The starting design is an 80-residue helical minibinder that sits against the loops and neighbouring helices of its target, a thiol-disulfide isomerase/thioredoxin.

Target sequence: MRQQPDGTGGARLDPTALGIGALGRRATLVQFSSAFCQPCRATRRILHEVSAMVAGVGHAEIDAEEHLGLVRELDIVRTPAVLVLDAAGREVGRAYGQPRTADVIAALGAAVAEGEEGEEGDPADGGGGAARAASPDSAPPPRD

Starting binder: SIFEEAMLSMSPDEFKEWLKEETANMSKEEVIELMLEQLGGEDDFNPKDLLEQAPNIGVEELKDKFVFYMMLKRKRRLRQ

Predicted structure:
Amino acid sequence: MRQQPDGTGGARLDPTALGIGALGRRATLVQFSSAFCQPCRATRRILHEVSAMVAGVGHAEIDAEEHLGLVRELDIVRTPAVLVLDAAGREVGRAYGQPRTADVIAALGAAVAEGEEGEEGDPADGGGGAARAASPDSAPPPRD
Amino acid sequence: SIFEEAMLSMSPDEFKEWLKEETANMSKEEVIELMLEQLGGEDDFNPKDLLEQAPNIGVEELKDKFVFYMMLKRKRRLRQ
């Protein structure tokens, strides 16, 4: 049984270590993808659409084949892998395979609600990191 | 198969190096065939994507991808 790291309350994912720009202000959807992964394209679209619907939610895609250290550290066991990070960068949810849109929305709702309990903020304040959290163009080789 | 035996019996670093040695002299066609045989039943690997993309991927890059998928497969098998 794998245990959470001590000290800081769950594994905290640094956006620099993830190779992404910045965390979303309220939550971040992180996708690990690979070259021979047909559901990765649909997953990217789902996560992009959901992140666009909810203010303050970022979406980042990491090429697992180019980030083997992260794959090992995070114990990624297949692609696509979808991680939900809260505002502090802590992993609060994970799924493997193409997620259902409704499941992504529910997981974001839980992540955002927990962050807002500790921060009586302006939830309509546009996503501080969402536009900046766009994945670099590290997509797999041509899909066609 | 010798790949499944190695996967379950070697440490991660040993298995990774063993895979590199076993594929070192393989042609692209041999690597493709091996990938289909060893990974074709895995949920994170689509044979159609391999066959469509492989003509545009060099043999050494394809070997690196084979190692990537086999290391993930190993993790899944050892969790069971």

All structures and binding outcomes here are computational estimates, and none has been measured. Residues belong to the binder unless marked as the target's.

Met35, Phe45, Leu50, Ile57, Leu62 and Tyr69 gather around the ring of target Phe36, while Asn46 forms a backbone-to-backbone hydrogen bond with that residue. The binder's fifth helix runs across the site, from Lys65 and Phe68 beside target Glu65 to Leu72, Lys75, Arg76 and Arg79 around target Val77. Each mutant is built on the current lead, initially this design.

With asparagine in place of Asp44 and isoleucine in place of Phe68, is binding tighter, looser or the same?

Prediction: Much looser. In the lead, loop residue Asp44 rests against target Arg78 and Thr79, and Phe68 spans target Ser34, Ala64, Glu65 and Leu68. The mutant cannot be placed reliably. Isoleucine may cover too little of the ring's patch, though either substitution could be responsible.

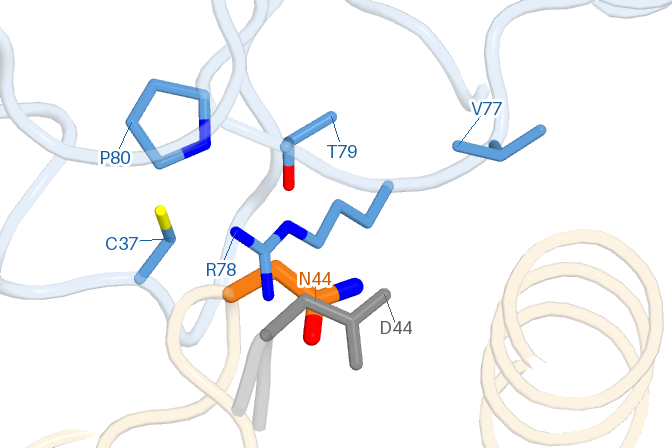
Asparagine (orange) in place of Asp44 (gray), with target residues including Arg78 and Thr79 in blue. Throughout, dashed lines are the polar contacts of just the one model drawn; the discussion ignores those that don't recur across predictions.

Would isoleucine in place of Phe45, glutamine in place of Leu72 and alanine in place of Arg79 give a better binder?

Prediction: No, a far worse one. Phe45 touches target Phe36, Leu72 and Arg79 flank target Val77, and Arg79 forms a salt bridge with target Asp75. No dependable complex emerges, perhaps because nonpolar contact is weakened at two patches while a charge pair disappears.

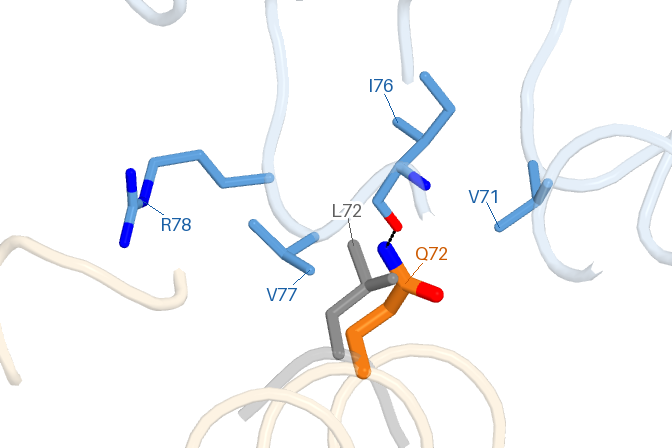
Glutamine in place of Leu72, near target Val71, Ile76, Val77 and Arg78.

Where does a mutant with isoleucine in place of Gln53 and tyrosine in place of Leu62 land relative to the current lead?

Prediction: Far below it. Both original residues border target Phe36, and Gln53 hydrogen-bonds to the backbone of target Ala35. Isoleucine's side chain cannot make that bond, and tyrosine may crowd the pocket, but the mutant's position is too uncertain to tell.

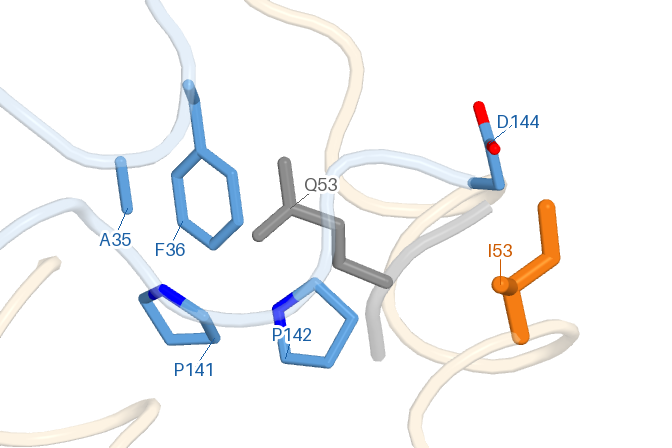
Isoleucine in place of Gln53, overlaid on the lead's pose near target Ala35 and Phe36.

What would you expect from tyrosine in place of Asp43, lysine in place of Phe45 and arginine in place of Phe68?

Prediction: Expect much weaker binding. Asp43 only grazes target Arg78, whereas Phe45 meets target Phe36 and Phe68 covers the patch around target Ala64 and Leu68. The new contacts are unresolved. Putting charges where two nonpolar rings sat plausibly carries a cost, since charged groups resist leaving water.

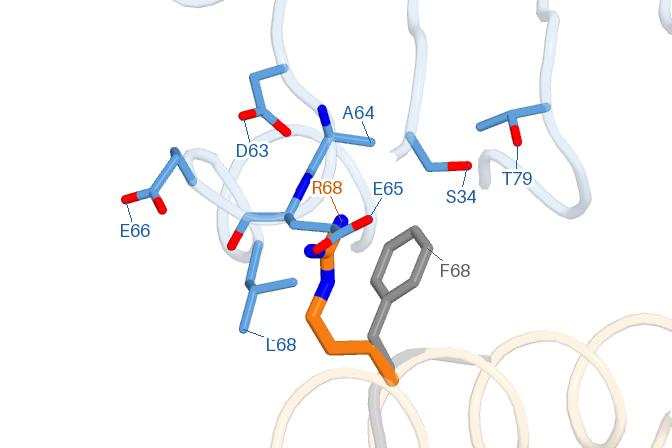
Arginine in place of Phe68, overlaid on the lead's pose near target Ser34, Ala64, Glu65 and Leu68.

What is the verdict on proline in place of Phe45, tyrosine in place of Phe68 and methionine in place of Lys75?

Prediction: Much looser binding. Lys75 pairs with target Asp75 and hydrogen-bonds to the backbones of target Val71 and Ile76, roles methionine cannot fill. Proline removes a ring beside target Phe36, and tyrosine adds a hydroxyl to the ring facing target Leu68. Any of these could contribute, and no trustworthy binding arrangement is found.

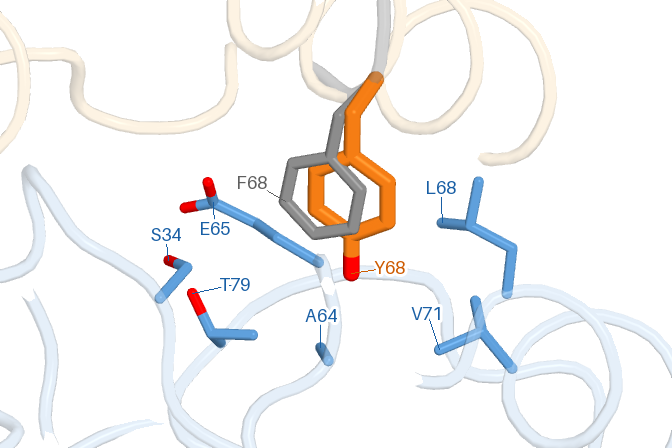
Tyrosine in place of Phe68, overlaid on the lead's pose near target Ser34, Ala64, Glu65 and Leu68.

Would ordering methionine in place of Asp44 and phenylalanine in place of Arg79 get me a better binder?

Prediction: No, a much worse one. Asp44 lies against the positively charged target Arg78, and Arg79 pairs with the negatively charged target Asp75. Both replacements are nonpolar, so lost charge complementarity is a reasonable guess, although the mutant's contacts cannot be assigned.

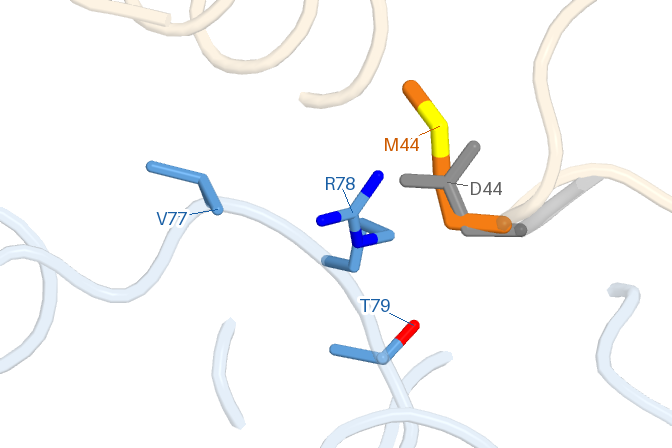
Methionine in place of Asp44, beside target Val77, Arg78 and Thr79.

Where do tyrosine in place of Gln53, arginine in place of Ile57 and aspartate in place of Tyr69 leave the design?

Prediction: Far below the current lead. Tyr69 touches target Phe36 and hydrogen-bonds to its backbone and to target Ser34, whereas Asp69 makes no lasting contact. Tyr53 and Arg57 still reach target Phe36, but position 53 loses its bond to target Ala35, and Phe45 loses touch with the target's ring. New hydrogen bonds from Asp44 and Lys65 apparently cannot make up for the disrupted pocket.

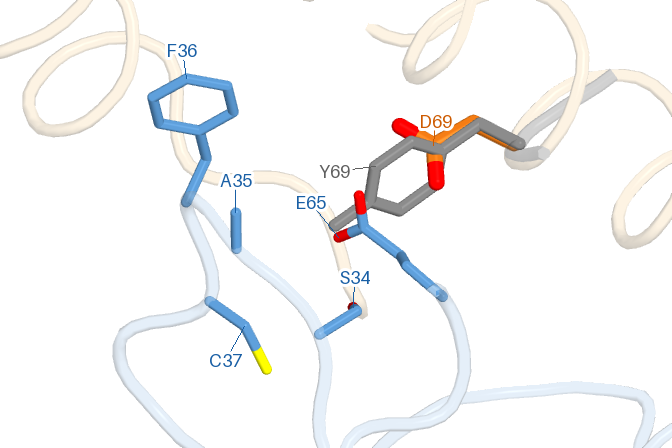
Aspartate in place of Tyr69, with target Ser34, Ala35 and Phe36.

What should happen with histidine in place of Asp44 and glutamine in place of Phe68?

Prediction: Binding is likely to be much weaker. Histidine removes the negative charge beside target Arg78, and glutamine offers a polar amide where a ring covered target Ala64 and Leu68. The mutant has no reliable placement, and the two effects cannot be separated.

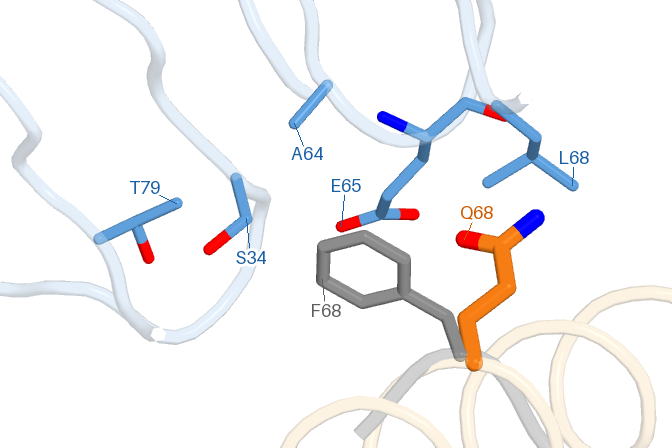
Glutamine in place of Phe68, overlaid on the lead's pose near target Ala64, Glu65 and Leu68.

With alanine in place of Pro12, arginine in place of Lys20 and serine in place of Asn46, is binding tighter, looser or the same?

Prediction: Tighter, and this mutant becomes the current lead. Ser46 keeps the backbone hydrogen bond with target Phe36 but gives up asparagine's contacts with target Gln38, and Asp44 loses touch with target Thr79. Positions 12 and 20, in the second helix, have no consistent target contact before or after. The contacts do not explain the gain, and all three substitutions carry forward together.

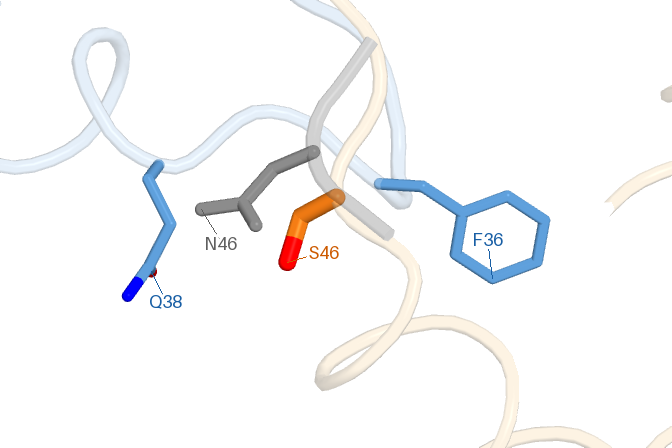
Serine in place of Asn46, beside target Phe36 and Gln38.

Would glutamate in place of Asp43, tryptophan in place of Asp49 and leucine in place of Gln53 give a better binder?

Prediction: No, a roughly equivalent one, so the lead stays. The longer Glu43 forms a salt bridge with target Arg78, and Trp49 reaches beyond target Phe36 to target Gln38 and Arg41. Leu53 still touches target Phe36 but drops the hydrogen bond to target Ala35. Gains and losses may cancel.

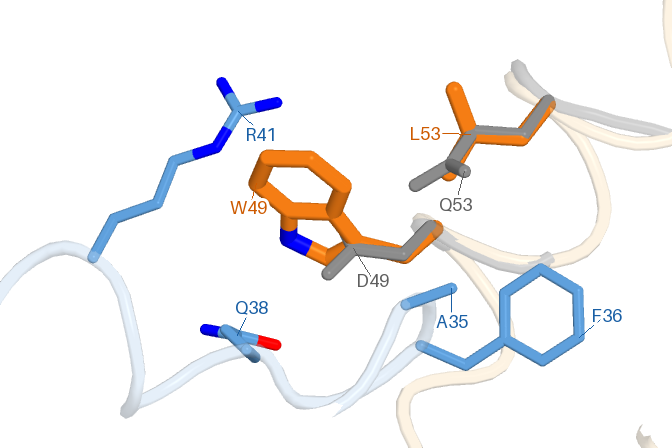
Tryptophan in place of Asp49 and leucine in place of Gln53, with the old binder overlaid on the new pose near target Ala35, Phe36, Gln38 and Arg41.

Where does a mutant with histidine in place of Asp44 and asparagine in place of Asp49 stand against the current lead?

Prediction: Far below it. His44 still meets target Arg78 and adds contact with target Pro39 and a backbone hydrogen bond with target Gln38. Asn49 stays against target Phe36. These contacts do not account for the drop, but removing two negative charges near target Arg41 and Arg78 might.

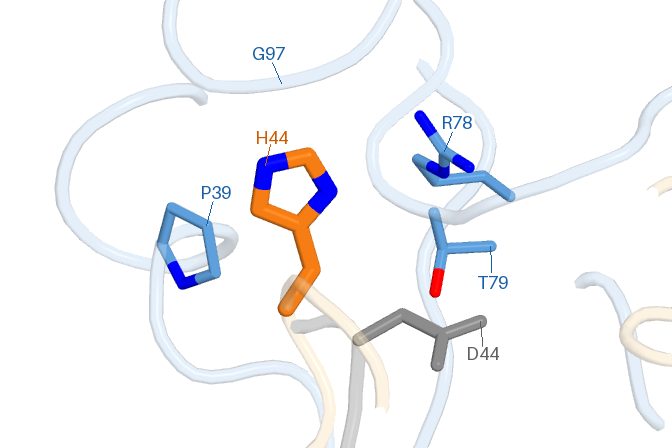
Histidine in place of Asp44, with target Pro39, Arg78 and Thr79.

What would you expect from glutamine in place of Leu62 and leucine in place of Arg79?

Prediction: Expect far weaker binding. In the current lead, Leu62 lines the pocket for target Phe36 and Arg79 leans on target Val77. The mutant's fit is unresolved. Glutamine may make the pocket too polar, while leucine removes a positive charge near target Asp75.

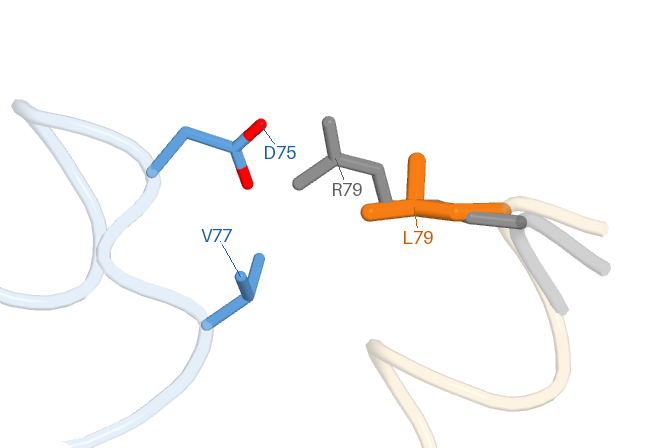
Leucine in place of Arg79, overlaid on the lead's pose beside target Asp75 and Val77.

What is the verdict on isoleucine in place of Leu36 and proline in place of Asp43?

Prediction: Tighter binding, and both substitutions pass into the current lead. Pro43 rests against target Arg78, which aspartate only brushed. Asp44 regains target Thr79, while Leu72 loses contact with target Arg78. Proline restricts the backbone and may steady this loop. Position 36, in the third helix, has no regular target contact with either side chain but could contribute through the fold.

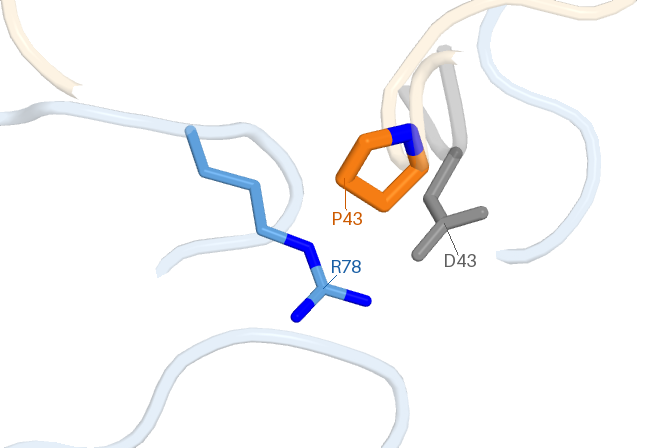
Proline in place of Asp43, beside target Arg78.

Would glutamine in place of Glu22, threonine in place of Ile32 and glycine in place of Glu60 improve on the binder I have now?

Prediction: No, it would be worse. None of these helical positions holds a contact with the target in either design. Elsewhere, Asp49 loses packing against target Gln38 and Lys65 gains some against target Glu65. The cause may lie within the binder, since threonine is less hydrophobic than isoleucine and glycine tends to loosen helices.

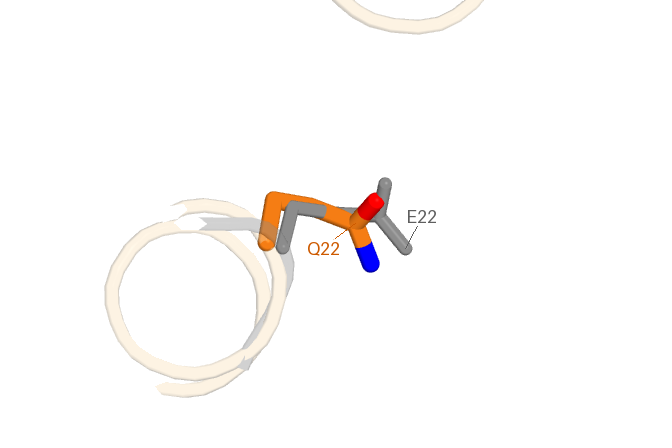
Glutamine in place of Glu22, with no target residue close enough to show.

Where do threonine in place of Lys16 and glutamine in place of Glu30 put the design?

Prediction: About on par with the current lead, which is retained. Thr16 removes a positive charge near target Arg72, while position 30 makes no stable contact either way. Asp49 also loses the salt bridge it makes with target Arg41 in this lead. Any relief from repulsion seems small or offset.

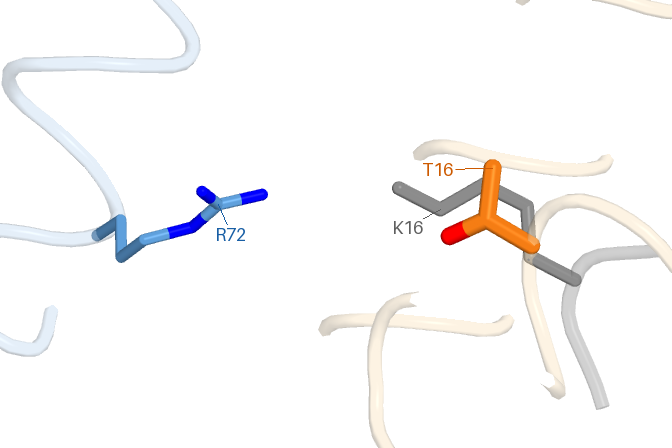
Threonine in place of Lys16, with target Arg72.

What should happen with histidine in place of Asp44, serine in place of Asp49 and tyrosine in place of Leu72?

Prediction: Binding probably weakens greatly. Asp44 adjoins target Arg78 and Thr79, Asp49 bonds to target Arg41 and the backbone of target Gln38, and Leu72 sits against target Val77. No convincing complex is modelled. Losing both acidic side chains again accompanies a large drop, though the bulkier Tyr72 may also interfere.

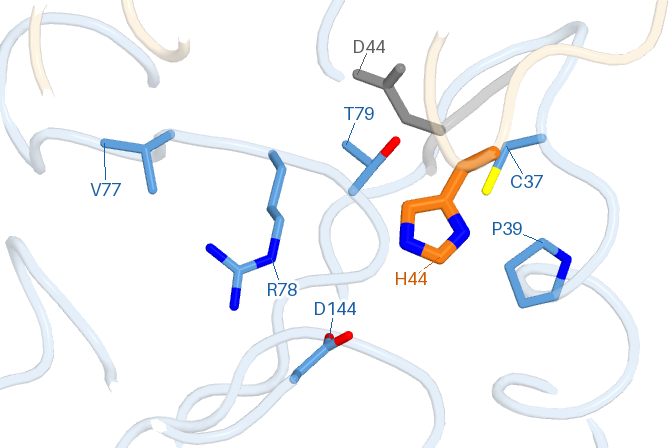
Histidine in place of Asp44, near target Pro39, Val77, Arg78 and Thr79.

With tyrosine in place of Phe3, glutamine in place of Glu22 and glycine in place of Glu60, is binding tighter, looser or the same?

Prediction: About the same, and the lead is unchanged. None of these positions engages the target consistently, before or after. Gln22 and Gly60 also appear in the poorer mutant containing Thr32, so their tolerance here points to the loss of Ile32 as the likelier cause there, without proving it.

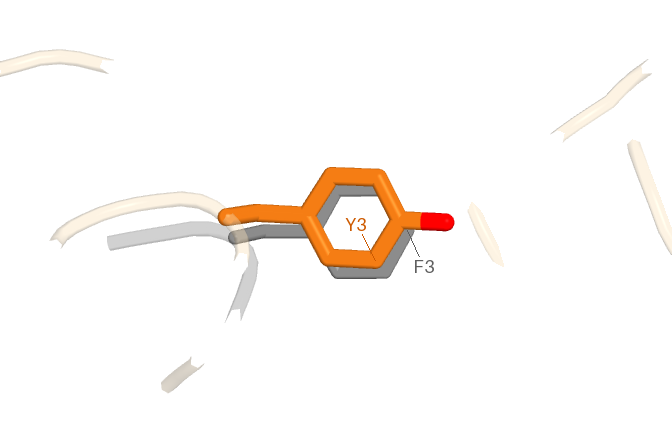
Tyrosine in place of Phe3, with no target residue near enough to draw.

Would phenylalanine in place of Trp18, glutamine in place of Glu22 and proline in place of Gly58 make a better binder?

Prediction: No, a comparable one, and it is not carried forward. Old and new residues alike lack persistent target contacts, and Asp49 loses some packing against target Gln38. The second helix and the loop at position 58 appear to accommodate this combination.

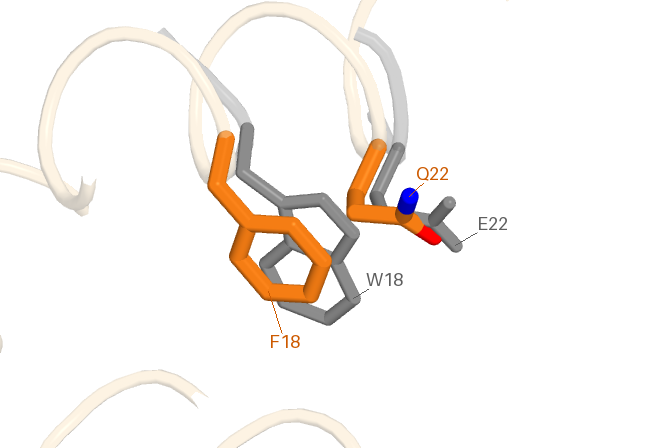
Phenylalanine in place of Trp18 and glutamine in place of Glu22, with no target residue close enough to appear.

Where does a mutant with asparagine in place of Ser27, serine in place of Gly41 and arginine in place of Lys65 land?

Prediction: Far below the current lead. Arg65 preserves lysine's contacts with target Ala35 and Phe36 and its salt bridge with target Glu65, even adding packing there. Loop positions 27 and 41 have no steady partner on the target in either design. The contacts leave the loss unexplained, although the loop may need glycine's backbone freedom at position 41.

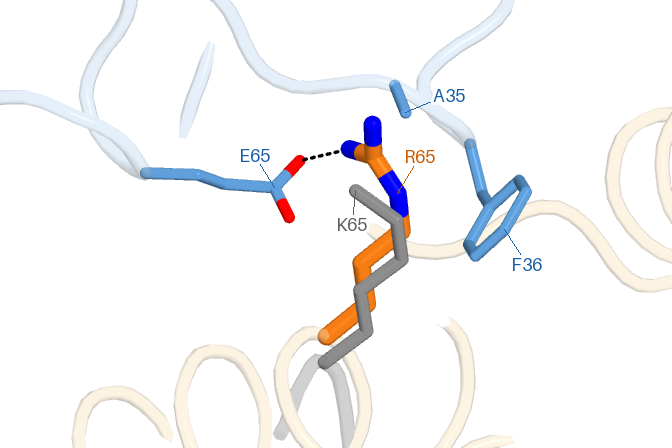
Arginine in place of Lys65, with target Ala35, Phe36 and Glu65.

The best design overall has alanine in place of Pro12, arginine in place of Lys20, isoleucine in place of Leu36, proline in place of Asp43 and serine in place of Asn46. Its interface is modelled with confidence, and it is predicted to bind far better than the starting design.

Final binder: SIFEEAMLSMSADEFKEWLREETANMSKEEVIELMIEQLGGEPDFSPKDLLEQAPNIGVEELKDKFVFYMMLKRKRRLRQ

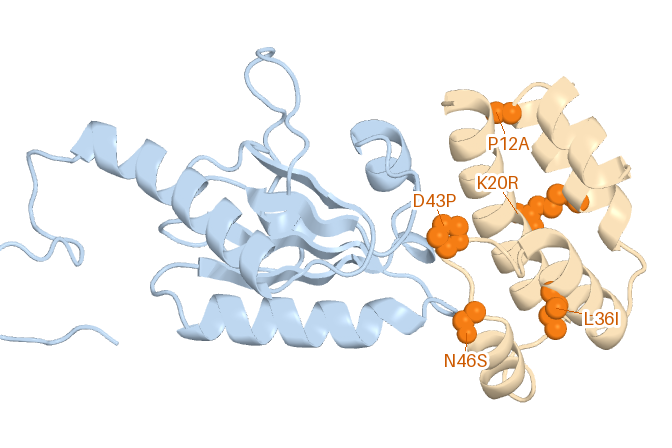
The whole final complex, with the target in pale blue, the binder in pale orange and side chains that differ from the start as orange spheres.

What does this target want from a binder?

The predictions favor a largely nonpolar pocket for target Phe36, built from Met35, Phe45, Leu50, Ile57 and Leu62, with Tyr69 supplying both a ring and hydrogen bonds. Position 46 bonds through its backbone, so a small serine suffices. Along the fifth helix, they favor phenylalanine at 68 over target Ala64 and Leu68, leucine at 72 against target Val77, lysines at 65 and 75 paired with target Glu65 and Asp75, and arginines at 76 and 79 alongside target Val77. Facing target Arg78 and Arg41, the favored arrangement is proline at 43 with aspartates at 44 and 49.

Because the substitutions come in groups, each preference is an inference. The predictions disfavor combinations that put polar or charged residues in the pocket, replace Phe45 or Phe68, or strip away the complementary charges. They also suggest care at Ile32 and Gly41, which may support the interface through the binder's own shape.